Edits to a nanobody against a PqqD family chaperone

The target is a bacterial PqqD family chaperone of lasso peptide biosynthesis.

Target sequence: MDGEKVMLNIEKGKYYNLGELGGSIWDLMIEPITFDQLVNKLLTQYDVDKEVCVVQVTDFLTQLNDEGLMKIVDNRNS

Starting nanobody, numbered sequentially along the chain: DVQLQASGGGSVQAGGSLRLSCVASQNIFSFSGMGWYRQVPGSQRERVALIYDDVTHLAGSVEGRFTISRDNAKNSIYLQMNNLKPEDSAVYYCRAITFYSYWGQGTQVTVSS

Here is the predicted structure of the unmutated complex.
């Protein structure tokens, strides 16, 4: 329980610092999705430049992997 | 799993050029972005370049000097590095941007003044 709360607080803080796309990226990642599918859904839902979207999604996913947050999510889903 | 092999590093003098290559073990370009990153000891990895679909993006520190490209038939991306500077010295990594992204082996670039 505490580990899940800490993960959500960290993720929500990072979403807010990266604007509305960060929060939307997180919501879309709770289901299996490829990078291509994620970018295309965001471009459909938001008026955002494609280059900006690609950069933001890339930086978000890279941060999650570097911090090991994907393991925390996998443990919660198992 | 996608495996990535980066190569093409080496030593050059300032002003020189190098071309880095990254080969993926399977076709990921239809569902993933790809990027080049670099790291000097004691620092965090820095994003150098991204490529996805018709979009490329270069870090400001290398814009105008580096070019990222891909060859879908060879499952490869490239980083053409021109007008190299000593501050470009680093280990360069390629990466596929997926939910289970991982770092490939790095290739060392050393630029002497």
């Amino acid at each position: 329980m505490d580990g899940e709360k800490v993960m959500l607080n960290i993720e929500k803080g990072k979403y807010y610092n990266l604007g509305e796309l960060g929060g939307s990226i997180w919501d879309l990642m709770i289901e299996p999705i490829t990078f291509d599918q994620l970018v295309n859904k965001l471009l459909t839902q938001y008026d955002v430049d494609k280059e900006v979207c690609v950069v933001q999604v890339t930086d978000f996913l890279t941060q999650l992997n570097d911090e090991g947050l994907m393991k925390i999510v996998d443990n919660r889903n198992s | 799993d996608v495996q990535l092999q980066a190569s093409g590093g080496g030593s050059v003098q300032a002003g020189g050029s190098l071309r880095l290559s990254c080969v993926a073990s399977q076709n990921i370009f239809s569902f993933s972005g790809m990027g080049w990153y670099r790291q000097v000891p004691g620092s965090q990895r820095e994003r150098v370049a991204l490529i996805y679909d018709d979009v490329t993006h270069l870090a400001g520190s290398v814009e105008g000097r580096f070019t990222i490209s891909r060859d879908n038939a060879k499952n490869s991306i490239y980083l053409q590095m021109n007008n190299l500077k000593p501050e470009d010295s680093a280990v360069y990594y390629c990466r596929a941007i997926t939910f289970y992204s991982y770092w490939g082996q790095g290739t060392q670039v050393t630029v002497s003044s």

Every structure and outcome described here is a computed prediction, and none is a measurement.

1. Problem: The starting design is the first template. How does Y52H, in CDR2, compare with it? Solution: It ranks higher and becomes the template. The binder's Tyr52 lies against target Phe35, Asp36, Val39, Lys50 and Val54, with a hydrogen bond to Asp36. His52 keeps that bond but no longer reaches Val39 or Lys50. Elsewhere, binder Thr98 gains a backbone hydrogen bond with target Phe35, binder Val55 meets target Val54, and binder Ile97 trades target Thr58 for Thr62. The smaller ring may let the neighboring loops settle closer.

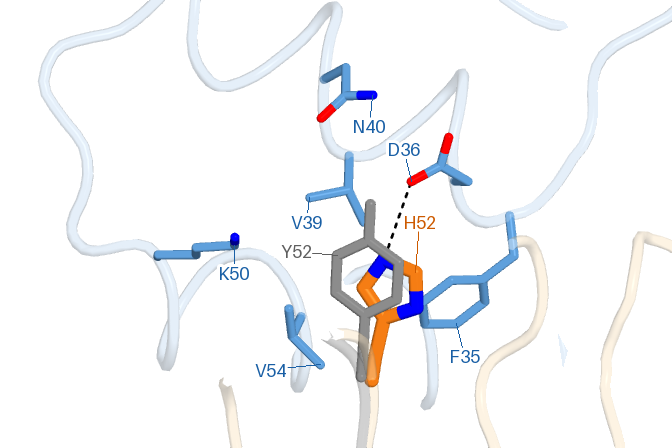
Y52H near target Phe35, Asp36, Lys50 and Val54, with the old side chain gray, the new one orange and target residues blue. Each close-up shows one of several predicted models, with close polar atoms joined by dashes; the text goes by what most predictions agree on, which may be fewer bonds.

2. Problem: What follows from combining S32A in CDR1 with F99P in CDR3? Solution: The pair is favored by the calculation, and both edits pass into the template. Binder residue 32 only grazes target Phe35, as serine or alanine. Binder Phe99 covers target Met29, Ile33, Met70 and Val73, whereas Pro99 rests on Met29 and Leu61, keeping the backbone hydrogen bond to Asn65. Binder Arg95 loses its salt bridge with target Asp66 and gains a hydrogen bond to Thr62. Proline may stiffen CDR3 usefully, but neither edit can be credited alone.

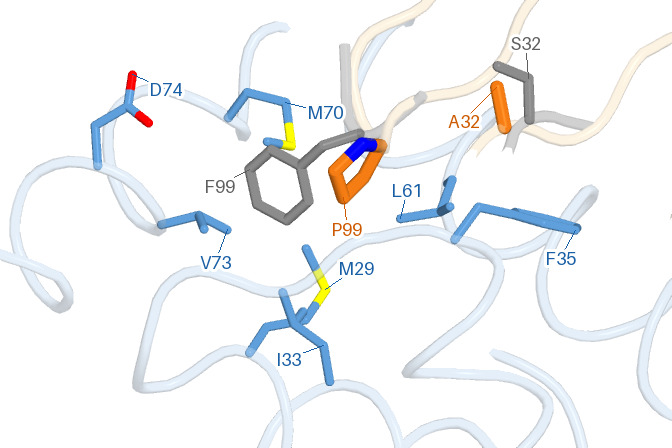
F99P and S32A, with target Met29, Ile33, Phe35, Leu61 and Met70.

3. Problem: How does H52N, in CDR2, fare? Solution: It ranks far lower, and the template stays. The binder's His52 hydrogen-bonds to target Asp36 while its ring rests against Phe35 and Val54. With asparagine, no reliable complex is predicted. An amide can still donate a hydrogen bond, so the likely deficit is the ring surface that both tyrosine and histidine supply.

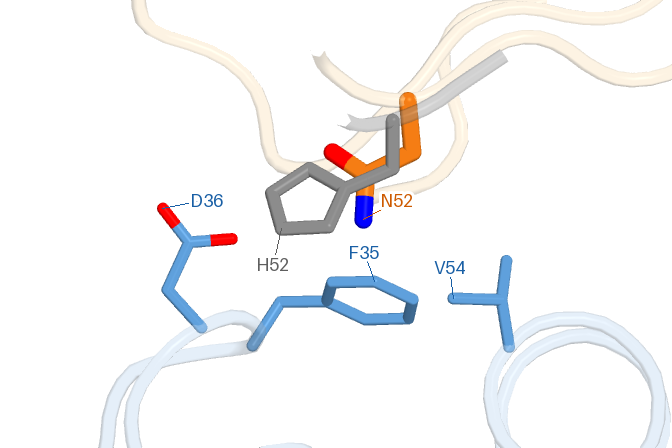
H52N beside target Phe35, Asp36 and Val54.

4. Problem: What is the effect of S101G, in CDR3? Solution: The edit is computed to be strongly unfavorable. Binder Ser101 sits against target Asn65 and hydrogen-bonds to it through the backbone, while Gly101 hardly reaches it. Binder Pro99 also loses its hold on target Leu61 and Asn65, and binder Arg95 its bond to Thr62. Glycine's flexibility may loosen this whole stretch of the loop.

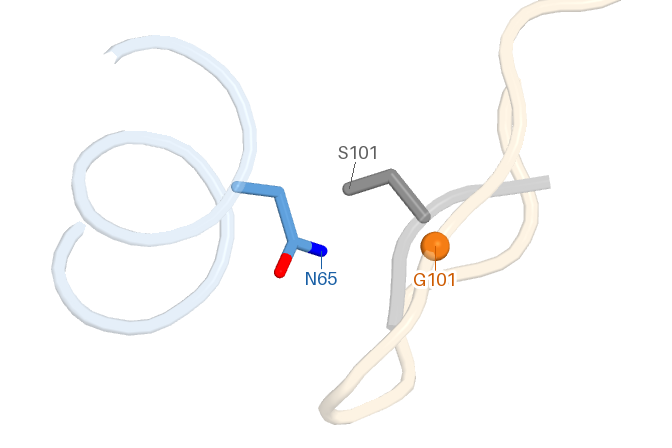
S101G beside target Asn65.

5. Problem: Where does L50M, in CDR2, rank against the template? Solution: Far lower. The binder's Leu50 makes nonpolar contact with Val55 and Thr58 on a target helix, and the methionine candidate cannot be placed on the target with confidence. Methionine is also hydrophobic, but it is longer and more flexible, which suggests that shape matters here.

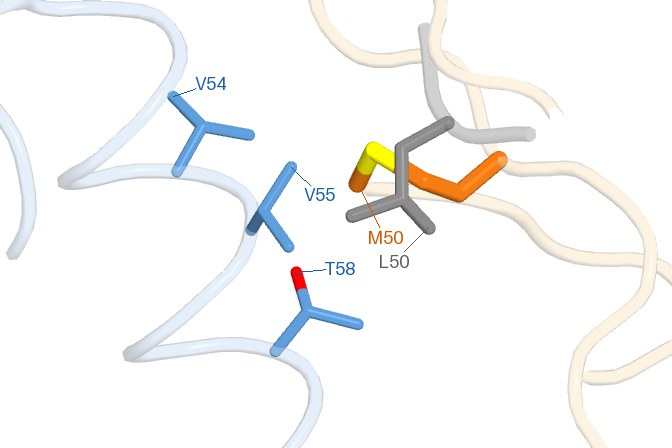
L50M with target Val54, Val55 and Thr58.

6. Problem: How does the calculation treat A32I, in CDR1? Solution: It is heavily disfavored. Binder Ala32 lies at the very edge of contact with target Phe35, and isoleucine there yields no dependable binding arrangement. A larger hydrophobic group might seem a way to reach the phenyl ring, but there is probably too little room for it.

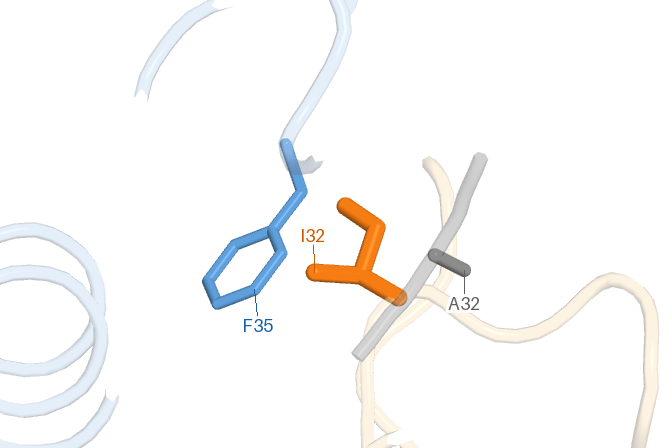
A32I beside target Phe35.

7. Problem: What happens when CDR2 takes both L50H and T56I? Solution: The candidate ranks much lower. In the template, binder Leu50 covers target Val55 and Thr58, and binder Thr56 only brushes target Glu51. The edited nanobody has no trustworthy predicted placement. A polar ring is plausibly a poor substitute for leucine against valine, although its effect cannot be separated from that of Ile56.

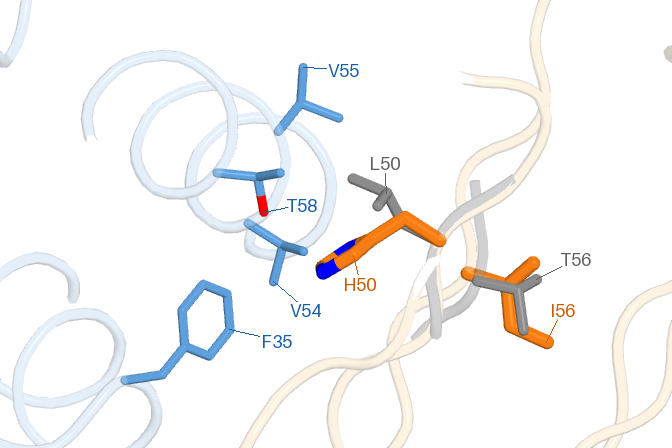
L50H and T56I laid onto the template's pose, with target Phe35, Val54, Val55 and Thr58.

8. Problem: How does Y100F, in CDR3, compare with the template? Solution: It is computed to be highly unfavorable. Binder Tyr100 leans on target Met70 and hydrogen-bonds to Asp74, and with phenylalanine the predicted complex becomes uncertain. The edit removes only the hydroxyl group, so its bond to the carboxylate is probably an important anchor.

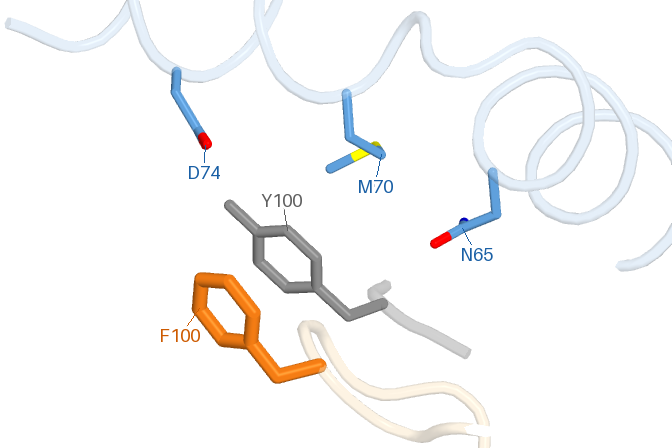
Y100F laid onto the template's pose, with target Asn65, Met70 and Asp74.

9. Problem: What does R95K, in CDR3, do to the ranking? Solution: The candidate ranks lower and is set aside. Binder Arg95 both hydrogen-bonds to target Thr62 and lies against it, while Lys95 keeps only the bond. Binder Pro99 also leaves target Leu61, and binder Ser101 loses its backbone bond to Asn65. The charge is unchanged, so the difference may lie in shape, with a flexible amine supporting the loop less well than a flat guanidinium group.

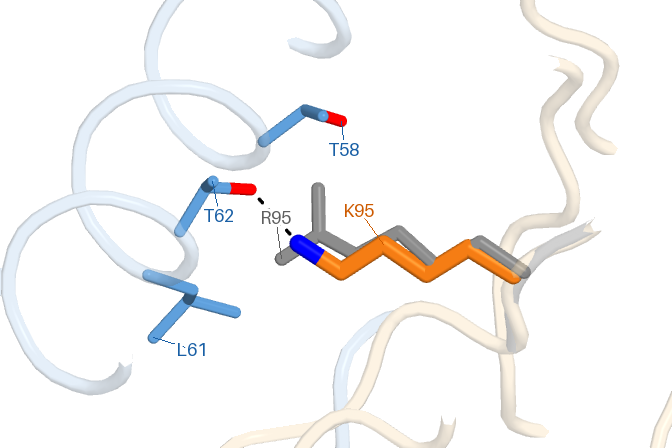
R95K with target Thr58, Leu61 and Thr62.

10. Problem: How does S30R, in CDR1, fare? Solution: The calculation disfavors it by a wide margin. Binder residue 30 has only marginal contact with target Asp36, whether serine or arginine, and the new positive charge forms no salt bridge. The contacts do not explain the size of the drop.

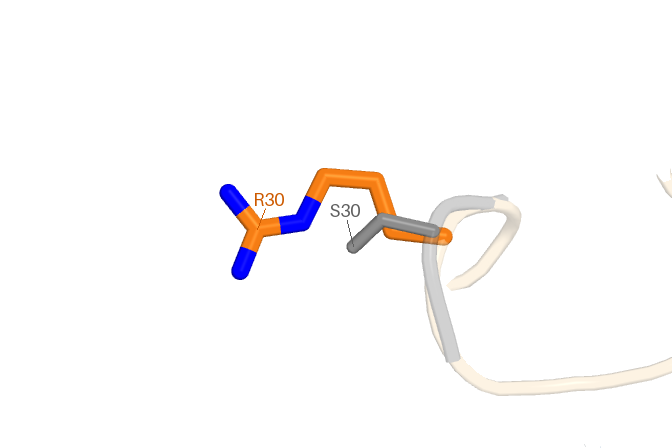
S30R, with no target residue close enough to be drawn.

11. Problem: What is the outcome of D53T, in CDR2? Solution: It ranks far below the template. Binder Asp53 forms a salt bridge with target Lys50, which neutral Thr53 cannot replace; it merely skims target Asp36. In CDR3, binder Ile97 and Pro99 lose target Leu61, and Ser101 loses its packing against Asn65. The charge pair may help seat the whole nanobody.

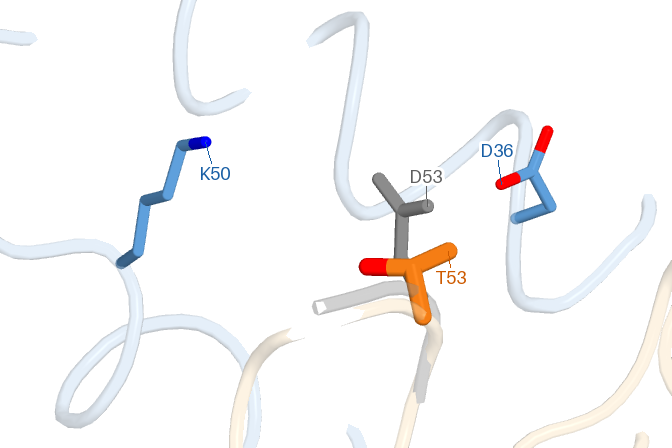
D53T with target Asp36 and Lys50.

12. Problem: Where does A32V, in CDR1, place the candidate? Solution: Much lower than the template. Binder Ala32 makes only glancing contact with target Phe35, and the valine candidate gives no credible complex. Valine, like isoleucine, branches next to the backbone, and even this smaller branched group appears to crowd a site that accepts alanine or serine.

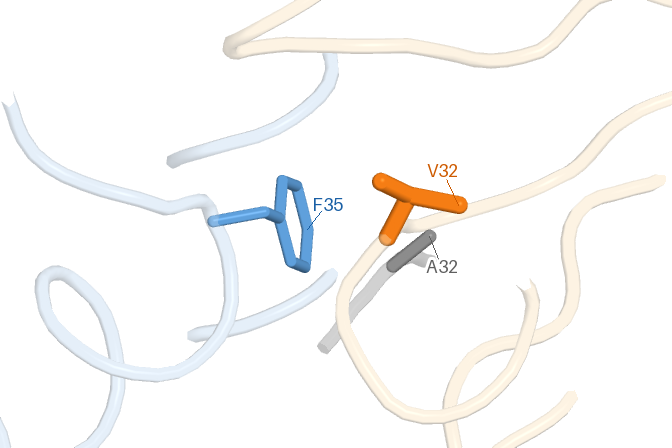
A32V beside target Phe35.

13. Problem: How does P99Y, in CDR3, compare? Solution: It is computed to be very unfavorable. Binder Pro99 touches target Met29 and Leu61 and makes a backbone hydrogen bond to Asn65. Tyr99 keeps Met29, reaches Met70 and Val73, and hydrogen-bonds to Asp74 and Asn77, but gives up Leu61 and Asn65. Binder Ser101 loses Asn65 as well. The new bonds apparently cannot make up for that anchorage, which survived with the earlier phenylalanine at least through residue 99's own backbone bond.

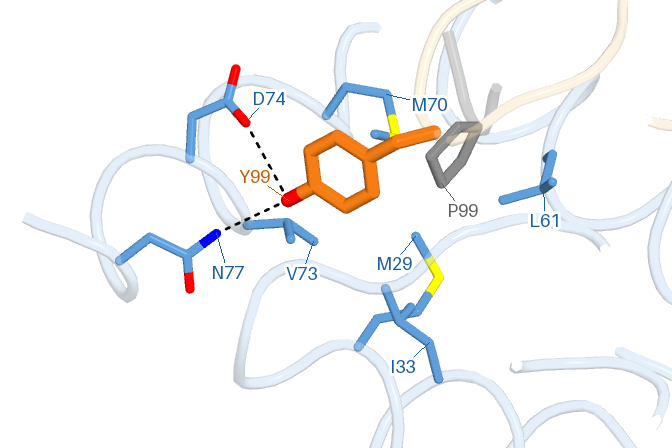
P99Y with target Met29, Leu61, Met70, Val73, Asp74 and Asn77.

14. Problem: What results from L50G together with D54V, both in CDR2? Solution: The pair is strongly disfavored. In the template, binder Leu50 rests on target Val55 and Thr58, and binder Asp54 forms a salt bridge with target Lys50. Glycine removes the nonpolar side chain, valine removes the charge, and no convincing arrangement is predicted. Either loss could be responsible, or both.

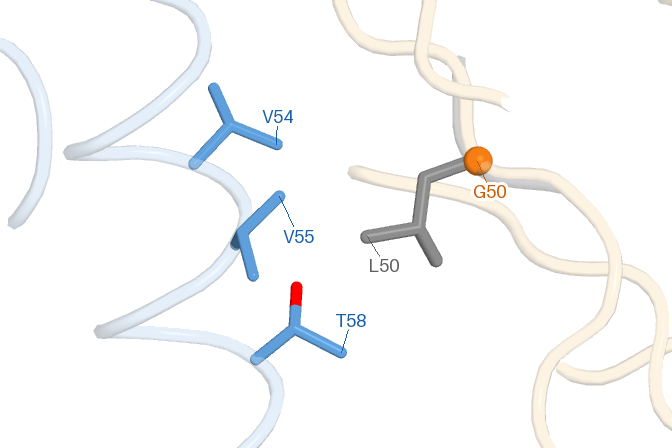
L50G laid onto the template's pose, with target Val54, Val55 and Thr58.

15. Problem: How do A32S in CDR1 and L50I in CDR2 fare together? Solution: They rank far lower. The template's Ala32 is just within reach of target Phe35 and its Leu50 meets target Val55 and Thr58, but the candidate cannot be reliably positioned. Earlier templates carried Ser32, so suspicion falls on Ile50, which branches closer to the backbone than leucine does. The candidate does not isolate that edit, however.

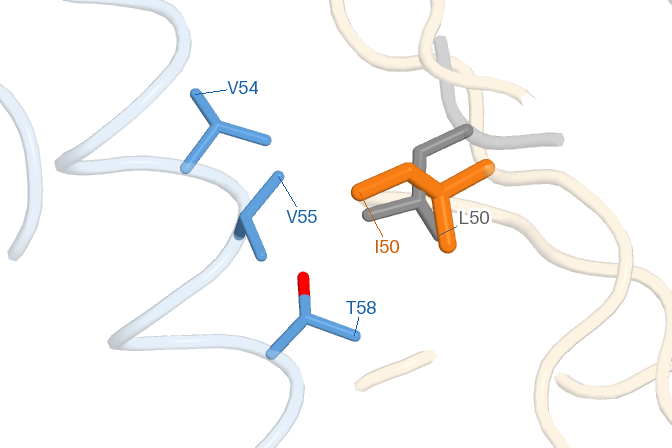
L50I with target Val54, Val55 and Thr58.

16. Problem: What is the effect of S101P, in CDR3? Solution: The calculation finds it markedly unfavorable. Binder Pro101 still touches target Asn65, but the backbone hydrogen bond made by Ser101 is gone. Binder Pro99 loses its own bond to Asn65, and both it and Ile97 part from target Leu61. Proline has no backbone NH and restricts the chain. Taken with the glycine result, this suggests the loop needs a particular backbone geometry that serine supports.

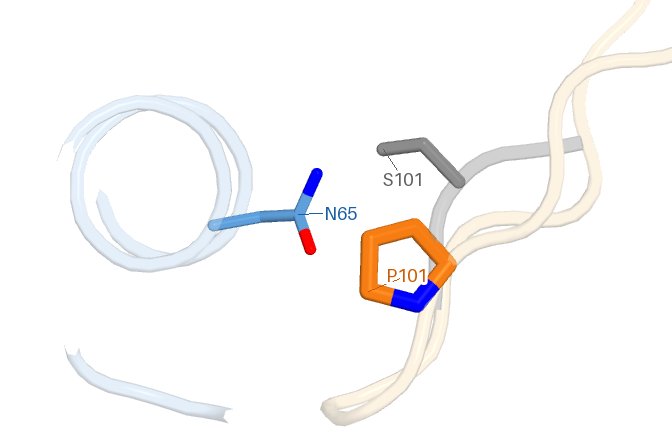
S101P beside target Asn65.

17. Problem: How does R95H, in CDR3, compare with the template? Solution: It ranks higher and is carried forward as the new template. Binder Arg95 lies against target Thr62 and hydrogen-bonds to it, whereas His95 scarcely reaches it, so direct contacts do not explain the gain. Unlike lysine, histidine costs no contacts elsewhere, and its compact ring may simply suit the base of the loop.

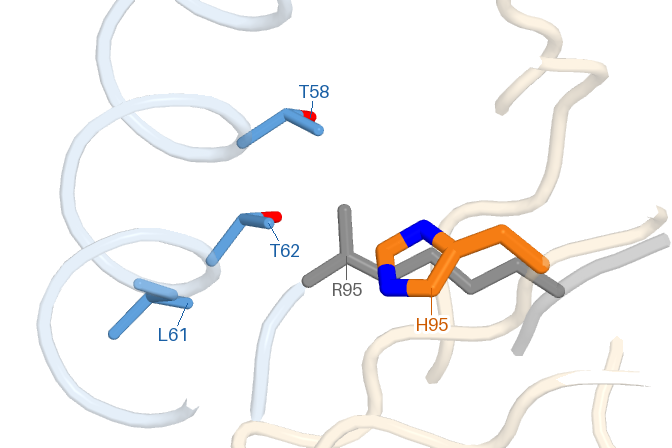
R95H with target Thr58, Leu61 and Thr62.

18. Problem: What does G33P, in CDR1, do? Solution: It is sharply disfavored, and the template stays. Binder Pro33 presses against target Phe35, which Gly33 only grazes, but the nanobody shifts on the target. Binder Phe31 loses its contact with target Thr34 and its backbone hydrogen bonds with Phe35 and Asp36, and binder Asp53 comes close to the like-charged Asp36. New contacts from binder Val55 to target Val54 and binder Thr98 to target Asn65 do not compensate. Proline probably distorts the backbone that CDR1 needs for pairing.

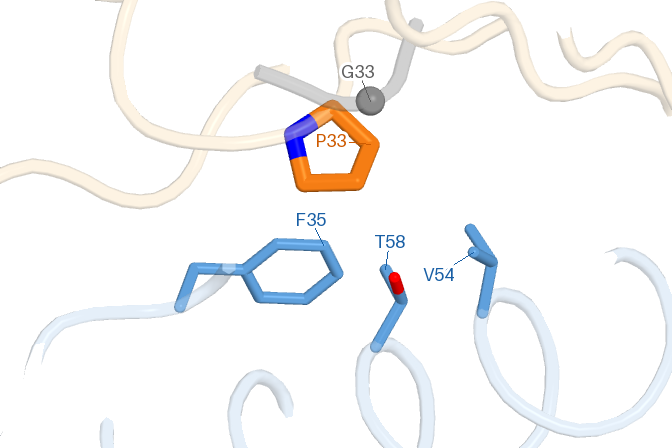
G33P with target Phe35, Val54 and Thr58.

The best design overall is candidate 17, which carries S32A, Y52H, R95H and F99P. It ranks far higher than the starting design, and its interface is predicted with confidence.

Final sequence: DVQLQASGGGSVQAGGSLRLSCVASQNIFSFAGMGWYRQVPGSQRERVALIHDDVTHLAGSVEGRFTISRDNAKNSIYLQMNNLKPEDSAVYYCHAITPYSYWGQGTQVTVSS

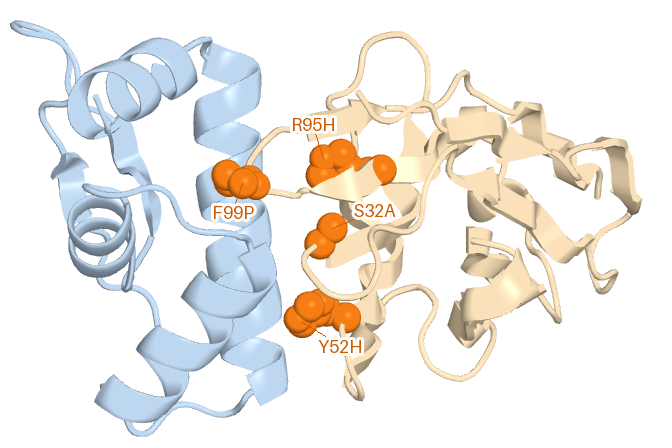
The final complex, with the target pale blue, the binder pale orange and side chains that differ from the start as orange spheres.

Around target Thr34, Phe35 and Asp36, the predictions favor backbone pairing by binder Phe31 and Thr98, along with a compact, hydrogen-bonding ring at binder position 52, where histidine does best of the residues tried. Binder positions 32 and 33 are best kept small, as alanine and glycine.

Along the target helix that begins near Lys50, the calculations favor leucine at binder position 50, against Val55 and Thr58, and complementary polar groups around it. In the final model, binder Asp53 and Asp54 pair with target Lys50, binder His57 hydrogen-bonds to target Glu51, and framework Arg47 and Arg45 pair with target Asp59 and Asp66. Of these polar residues, only Asp53 is tested alone.

For CDR3, the predictions favor histidine at 95, nonpolar Ile97 and Pro99 against target Leu61, backbone bonds from Pro99 and Ser101 to target Asn65, and a tyrosine at 100 that rests on target Met70 and bonds to Asp74.

The edits they disfavor are arginine at binder position 30, branched side chains at 32, proline at 33, replacement of Leu50, asparagine at 52, loss of the charge at 53, lysine at 95, tyrosine at 99, loss of the hydroxyl at 100, and glycine or proline at 101. Added contact is not expected to help when it costs the backbone hydrogen bonds that hold the loops to the target.